Q: Which surface of the target does this antibody Fv cover?

A: It covers a patch of strands, with neighbouring helix and loop residues, on a bacterial Phage-Barnase-EndoU-ColicinE5/D-RelE like nuclease 2 domain-containing protein. Every structure and binding outcome here comes from prediction rather than measurement.

Q: Here is the target: MDTVISVDGVPIRLTEERWFHIVENLDDMAGHYDDVLETVADPDLVLPGYRGSLIAVRNYGRKRYLFAIYRQVSCDDGFVITAYFDSKINRKRAIWKKT

Here is the starting antibody: VH: QVQLQESGPGLVKPSETLSLTCTVSGGSISNSNYYWGWIRQPPGKGLEWIGSINYRGLTDYNPSLKSRVTISVDTSKNQFSLKMNSMTAADTAVYYCARSPEYTESSSSAGGGGAFDYWGQGTLVTVSS VL: QSALTQPPSVSGAPGQRVAISCTGSSAQIGKGTEVHWYQQLPRTAPKLLIYGNSNRPSGVPDRFSGSQSGTSASLVITGLQPEDEADYFCQSFDIILQAGVFGTGTKVTVL

This is the structural model for those sequences.
């Protein structure tokens, strides 16, 4: 289990159970464990998600964007829910952008 | 034991606004572990999620309905409400309110996040001229 | 748009096994979303039957089981009883649309 700090300064855990679930269901996520952590820690932008979850988005080239969905439980704790690659992004919805 | 009860008019004219209220008893809507949702079911058809709200007023809406739907909460009355503008015959349905547990971090404790664990009995809303 | 696909009906005799499929896009099933199942008896509200792919709430008999693989989920009823005659709906969350999504529903008939 590894922890990174979100753009809000909150520690976000990527648990072994959550990572195993992601790679079991999404073959193209295997080998990208560190990319998920990097995306949460240093995104290009953050989108609002369902029920106040947050979606960190980072460009990995060739129109492959990594989406890491996480929840901040408190100012001191949060966790990654899931992650996936997609080619489409709605930048208009961003609540945070890297300058 | 938590119970939910829908109330509001059973008949709405086309182009008018539907207003429904869900009263929660046997539990508190101020509980931070839950969201409170609206789901509808046209006669003989499937279920459609409308949206949800928590005690702080944080809302999520079905994108296809978002432009004409407002969900609100009144914690002092232990109630939450649905307002839907510009009703048409296609909006005729049974409308349910329901409780939804918050997501948890552990699959072993799977808290039922995103599911709807308690439902009201439903109220039929007919849109007719 | 994009309801999860279920067969319109399945049937079985008392004591037999029936299975109900639920299929969707990878955004609906597979991208880290779990599948929930509801039983709807005639003229009643849906009742949560299975959550988190395979977990039974208290009071749900162990003859009901759920599973998920790939972009599909399955509800299995073993030892079919007359009271199991109902509509069954799956539900997940579409992670791209950020919206709850229900299946088209399956009527189970007990012969």
């Amino acid at each position: 289990m590894d922890t990174v700090i979100s753009v809000d300064g909150v520690p976000i855990r990527l648990t072994e159970e959550r990572w195993f679930h992601i790679v079991e269901n999404l073959d193209d996520m295997a080998g990208h464990y560190d990319d998920v952590l990097e995306t949460v820690a240093d995104p290009d932008l953050v989108l609002p998600g369902y029920r106040g979850s947050l979606i960190a988005v980072r460009n990995y080239g060739r129109k492959r964007y990594l989406f890491a969905i996480y929840r901040q439980v408190s100012c001191d704790d949060g966790f990654v829910i899931t992650a996936y690659f997609d080619s489409k992004i709605n930048r208009k919805r961003a609540i945070w952008k890297k300058t | 034991q938590v119970q939910l009860q829908e109330s509001g008019p059973g008949l709405v004219k086309p182009s008018e606004t539907l207003s429904l209220t869900c009263t929660v008893s046997g539990g508190s809507i101020s509980n931070s572990n839950y969201y409170w949702g609206w789901i509808r079911q046209p006669p003989g058809k499937g279920l459609e999620w409308i949206g949800s709200i928590n005690y702080r007023g944080l809302t999520d809406y079905n994108p296809s309905l978002k432009s004409r739907v407002t969900i609100s909460v009144d914690t002092s009355k232990n109630q939450f409400s649905l307002k839907m503008n510009s009703m048409t015959a296609a909006d005729t349905a049974v409308y349910y309110c329901a409780r939804s547990p918050e997501y948890t971090e552990s699959s072993s404790s799977a808290g039922g996040g995103g599911a709807f664990d308690y439902w009201g009995q439903g109220t039929l809303v007919t849109v007719s001229s | 748009q994009s309801a999860l696909t279920q067969p319109p009906s399945v049937s079985g005799a008392p004591g037999q096994r029936v299975a109900i499929s639920c299929t969707g896009s990878s955004a609906q099933i597979g991208k880290g979303t779990e599948v929930h199942w509801y039983q709807q008896l005639p003229r009643t509200a849906p009742k949560l039957l299975i959550y988190g792919n395979s977990n039974r709430p208290s009071g749900v008999p162990d003859r009901f089981s759920g599973s998920q693989s790939g972009t599909s989920a399955s509800l299995v009823i073993t030892g079919l009883q007359p009271e199991d005659e109902a509509d069954y709906f799956c539900q997940s969350f579409d992670i791209i649309l950020q919206a709850g999504v229900f299946g088209t529903g399956t009527k189970v008939t007990v012969l």

Numbering runs sequentially along each chain, with no antibody scheme, and the parent sequence means the best design so far. In CDR-L1, light-chain Glu34 forms a salt bridge with target Arg18. Would you expect E34D to improve, impair or maintain binding?

A: It likely maintains it, and the parent stays. The shorter aspartate hydrogen-bonds to target His21 instead, which may offset the lost bridge.

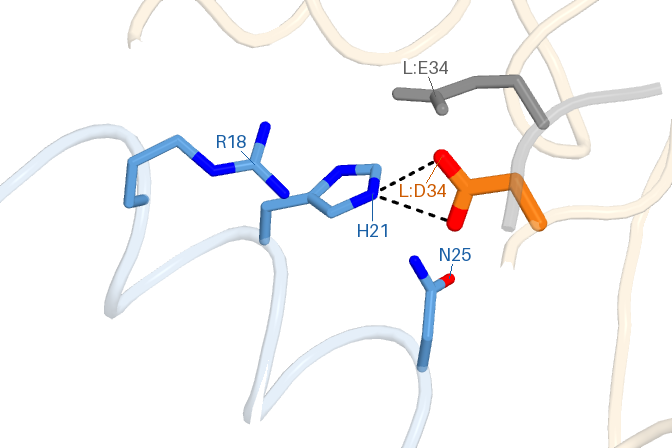
Light-chain E34D, with the old side chain gray, the new one orange, and target Arg18, His21 and Asn25 blue. Only one of the repeated predictions is pictured each time, with dashes for its possible hydrogen bonds; the text goes by what most predictions agree on, which may be fewer bonds.

Q: In CDR-L3, light-chain Phe93 rests against target Tyr50. Is F93W predicted to bind worse than the parent sequence?

A: Yes, worse, so phenylalanine stays. The design has no reliable pose, leaving it a guess that the larger ring crowds the tyrosine.

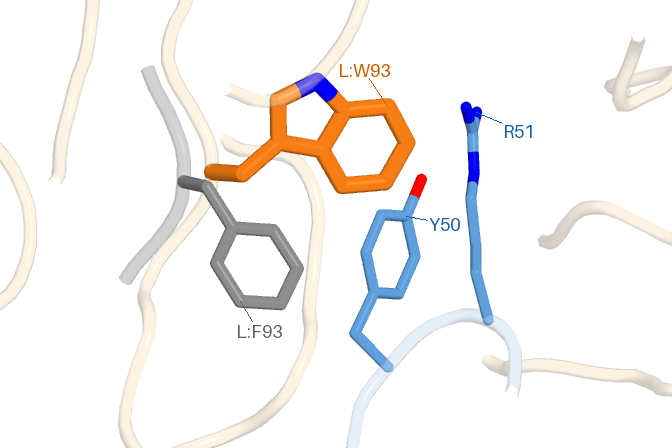
Light-chain F93W, laid onto the earlier pose beside target Tyr50 and Arg51.

Q: Heavy-chain Leu58 in CDR-H2 lies against target Arg51, which heavy-chain Gly114 in CDR-H3 only grazes. Do L58E and G114P together leave binding intact?

A: No, they impair predicted binding and are dropped. Glutamate near arginine sounds attractive, but with an uncertain pose and two changes, the cause remains unclear.

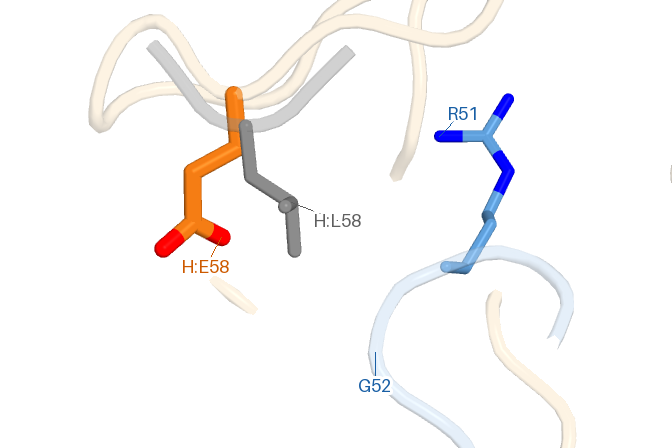
Heavy-chain L58E beside target Arg51 and Gly52.

Q: Heavy-chain Tyr103 in CDR-H3 contacts target Tyr50, and its backbone hydrogen-bonds to target Arg71. Does Y103E undermine what the parent does well?

A: No, it is predicted to build on it, and the change carries forward. Glutamate only brushes target Arg51 and Arg71. Heavy-chain Glu102 loses its packing and salt bridge with Arg71, while heavy-chain Ser107 trades a hydrogen bond to target Glu17 for one from its backbone to target Arg18. Negative charge may suit this basic patch, though the contacts do not clearly explain the gain.

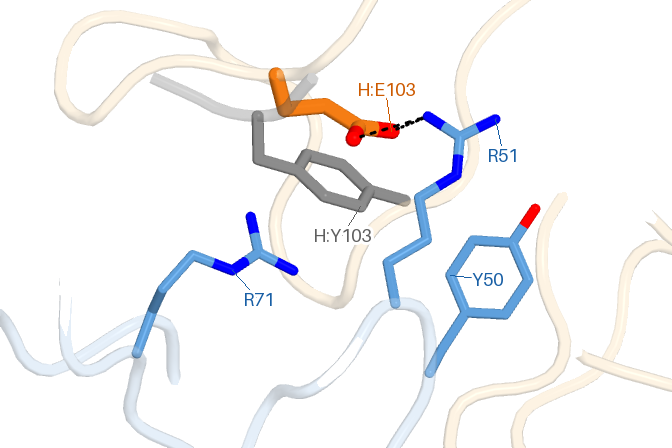
Heavy-chain Y103E beside target Tyr50, Arg51 and Arg71.

Q: Heavy-chain Asp60 in CDR-H2 touches target Tyr50 and hydrogen-bonds to the backbone of target Arg51. Is predicted binding up, down or flat after D60S?

A: Down, so aspartate stays. No dependable pose emerges, but serine may be too short to keep those contacts.

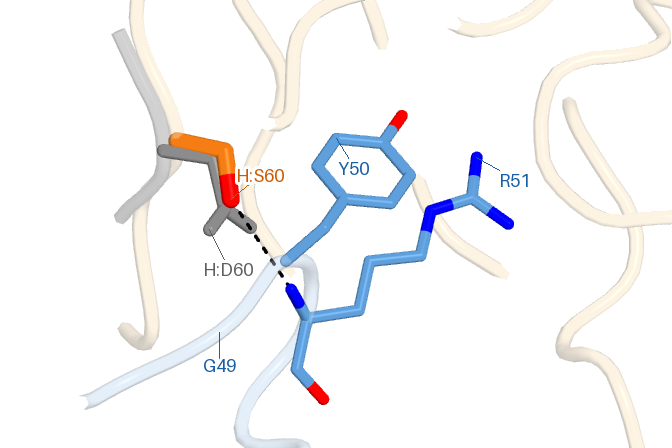
Heavy-chain D60S beside target Gly49, Tyr50 and Arg51.

Q: Light-chain Lys31 in CDR-L1 lies across target Leu26 and Tyr84. What is your estimate for K31L?

A: It likely improves binding, and it joins the parent sequence. Leucine keeps both contacts, although light-chain Ile95 loses touch with target Tyr84. This hydrophobic patch probably prefers an uncharged partner.

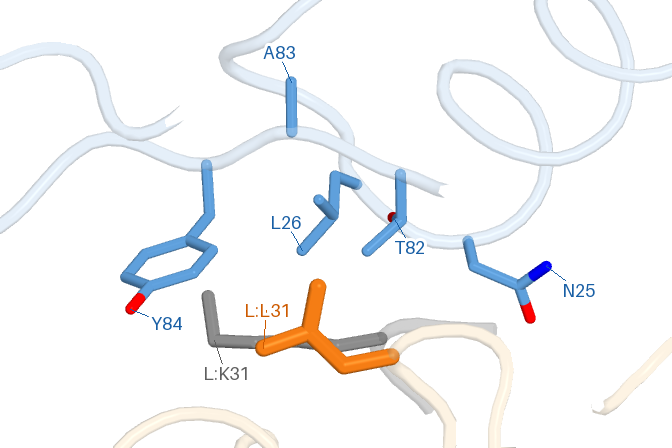
Light-chain K31L beside target Leu26 and Tyr84.

Q: Light-chain Gln98 in CDR-L3 contacts target Gly49 and Ile55 and hydrogen-bonds to the backbone of target Tyr50. Does Q98R bind worse than the parent?

A: Yes, far worse in the prediction, so it is discarded. Arginine touches target Gly49 and Tyr50, but loses the hydrogen bond and approaches target Arg93. Light-chain Ile95 also leaves target Thr82. The missing bond and charge repulsion plausibly outweigh a hydrogen bond and salt bridge regained by the heavy chain.

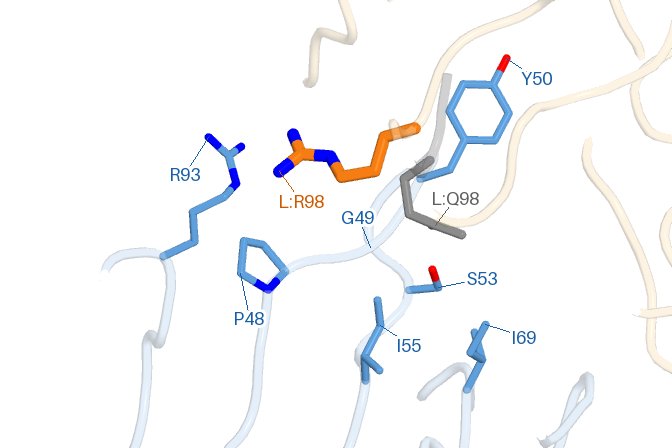
Light-chain Q98R beside target Gly49, Tyr50, Ile55 and Arg93.

Q: Light-chain Leu31 sits on target Leu26 and Tyr84, while light-chain Gly100 in CDR-L3 has no consistent contact. Do L31M and G100M leave binding intact?

A: Yes, and they greatly improve predicted binding, so both are kept. Met31 holds the same partners, and Met100 reaches target Tyr50. Light-chain Ile95 shifts from target Ile69 and Thr82 to Tyr84. Filling space beside Tyr50 may help, but neither change can be credited alone.

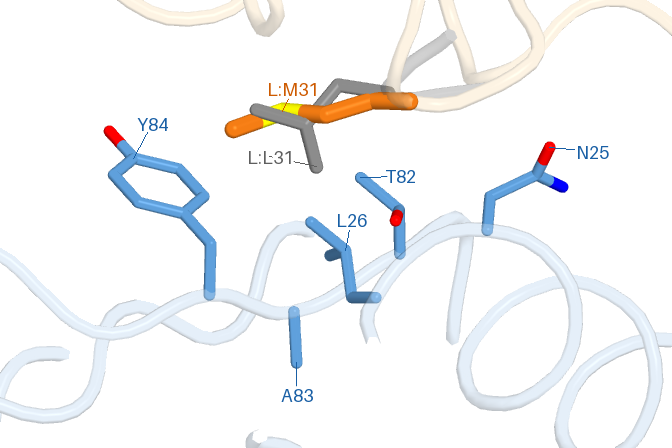
Light-chain L31M beside target Leu26 and Tyr84.

Q: In CDR-H3, the backbone of heavy-chain Pro101 hydrogen-bonds to target Arg51, and heavy-chain Ser108 skims target Arg18 and His21. Do P101Q and S108Y undermine the parent?

A: Yes, modelled binding weakens, and neither is kept. Gln101 retains the backbone bond, and Tyr108 merely grazes target Arg18, so the contacts leave the decline unexplained.

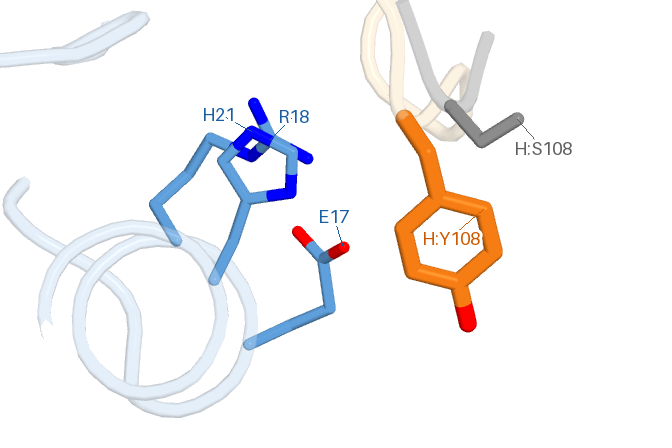
Heavy-chain S108Y beside target Glu17, Arg18 and His21.

Q: Heavy-chain Ser100 in CDR-H3 hydrogen-bonds to target Arg51. Up, down or flat after S100N?

A: Predicted binding is flat, and serine stays. Asparagine also bonds to Arg51, which may explain the tolerance, although heavy-chain Pro101 loses its backbone bond there.

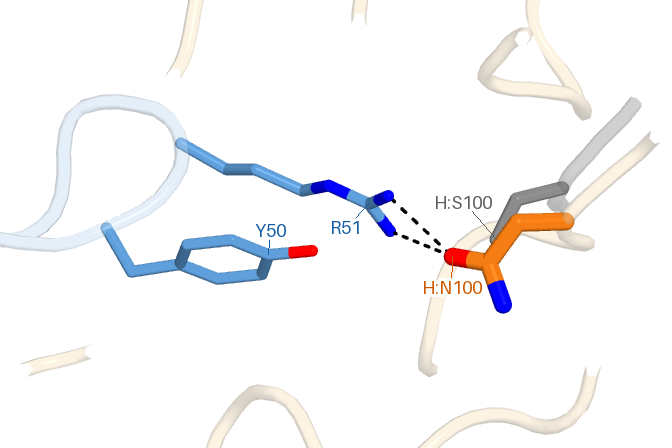
Heavy-chain S100N beside target Tyr50 and Arg51.

Q: Heavy-chain Ala110 in CDR-H3 lightly touches target Arg18, His21 and Ile81. Should A110P improve, impair or maintain binding?

A: It likely maintains it, leaving the parent unchanged. Proline settles against target His21 and Thr82, so the loop seems to accommodate the ring without benefiting.

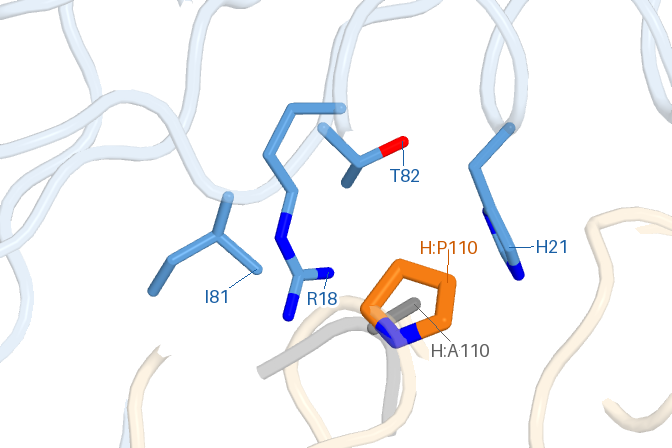
Heavy-chain A110P beside target Arg18, His21, Ile81 and Thr82.

Q: Heavy-chain Gly111 in CDR-H3 brushes target Tyr50, Arg71 and Ile81, and light-chain Phe93 meets Tyr50. Is a design with G111A and F93P worse than the parent?

A: Yes, its computed binding is far worse, and both are dropped. Neither new residue holds a steady contact, though polar contacts to target Arg51 and His21 appear elsewhere. Losing the aromatic partner of Tyr50 is a plausible cause, but the alanine may contribute.

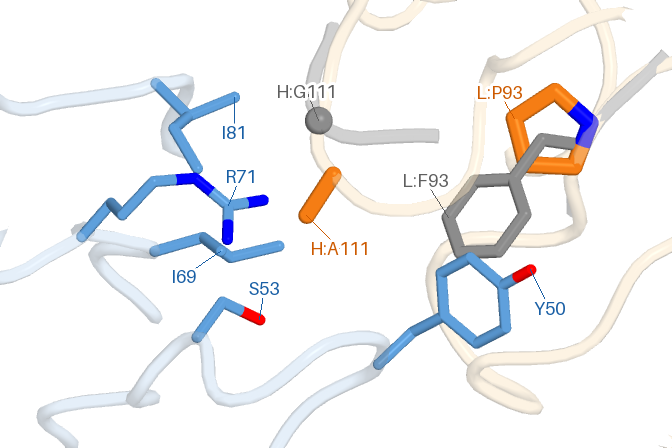
Heavy-chain G111A and light-chain F93P beside target Tyr50, Arg71 and Ile81.

Q: Heavy-chain Gly111 has those same faint contacts, and light-chain Gly30 in CDR-L1 just reaches target Asn25. Do G111N and G30N leave binding intact?

A: No, they are expected to impair it, so both glycines stay. Asn111 contacts target Ile81, Asn30 hydrogen-bonds to the backbone of target Asn25, and heavy-chain Glu103 gains a salt bridge to target Arg51. These additions do not explain the loss; perhaps one loop needs glycine's backbone freedom.

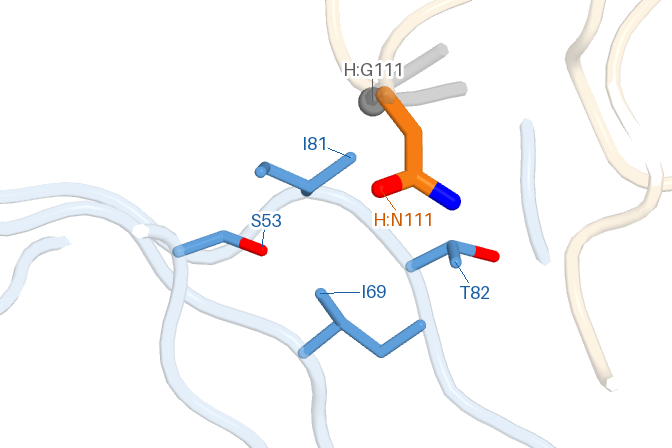
Heavy-chain G111N beside target Ile69, Ile81 and Thr82.

Q: Light-chain Gly32 in CDR-L1 makes glancing contact with target His21 and Asn25. Does G32F undermine the parent?

A: Yes, predicted binding falls sharply, and glycine stays. The ring presses against target Arg18, His21 and Ile22, and the heavy chain gains polar contacts, while light-chain Ile95 loses target Tyr84. The added bulk may push the antibody into a poorer fit.

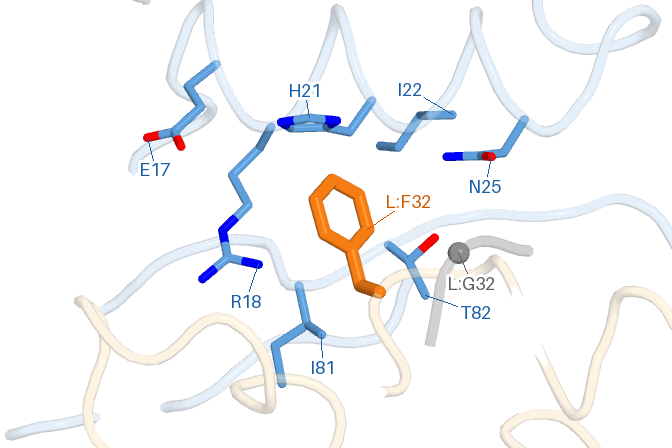
Light-chain G32F beside target Arg18, His21 and Ile22.

Q: Light-chain Met31 covers target Leu26 and Tyr84, and light-chain Ile96 in CDR-L3 also meets Tyr84. Up, down or flat after M31P and I96K?

A: Down, by prediction, so neither carries forward. Pro31 contacts target Glu24 and Asn25 instead, while Lys96 still touches Tyr84. Uncovering the hydrophobic patch, placing a charge beside it, or both could be responsible.

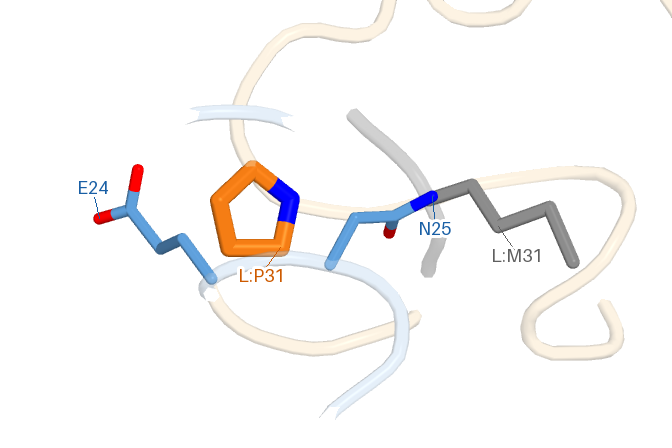
Light-chain M31P beside target Glu24 and Asn25, with the old binder laid onto the new pose.

Q: Which design is best overall?

A: The one carrying heavy-chain Y103E with light-chain K31M and G100M. It has a confidently modelled interface and is predicted to bind far better than the start.

Its sequence is: VH: QVQLQESGPGLVKPSETLSLTCTVSGGSISNSNYYWGWIRQPPGKGLEWIGSINYRGLTDYNPSLKSRVTISVDTSKNQFSLKMNSMTAADTAVYYCARSPEETESSSSAGGGGAFDYWGQGTLVTVSS VL: QSALTQPPSVSGAPGQRVAISCTGSSAQIGMGTEVHWYQQLPRTAPKLLIYGNSNRPSGVPDRFSGSQSGTSASLVITGLQPEDEADYFCQSFDIILQAMVFGTGTKVTVL

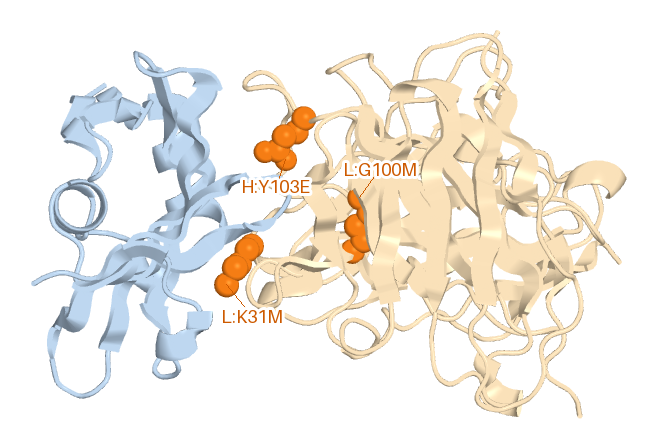
The final complex, with the target pale blue, the binder pale orange, and side chains that differ from the start as orange spheres.

Q: What does this target want from a binder?

A: The predictions favor surrounding target Tyr50 with aromatic and hydrophobic side chains: heavy-chain Trp49 and light-chain Phe93 and Met100. Polar light-chain Gln98 and heavy-chain Asp60 hydrogen-bond to the nearby target backbone. Target Arg51 takes packing from heavy-chain Tyr35 and Leu58, and hydrogen bonds from heavy-chain Ser100 and the Pro101 backbone.

They also favor nonpolar cover for the target's Leu26 and Tyr84 patch, supplied by light-chain Met31, Ile95 and Ile96. Acidic side chains appear to suit heavy-chain positions 103 and 105, the latter forming a salt bridge with target Arg13.

They argue against arginine at light-chain 98, tryptophan at light-chain 93, a bulky ring at light-chain 32 and serine at heavy-chain 60. Proline at light-chain 31 or 93 and replacements for heavy-chain Gly111 are suspect too, though seen only in paired changes. Extra contacts alone do not ensure better predicted binding.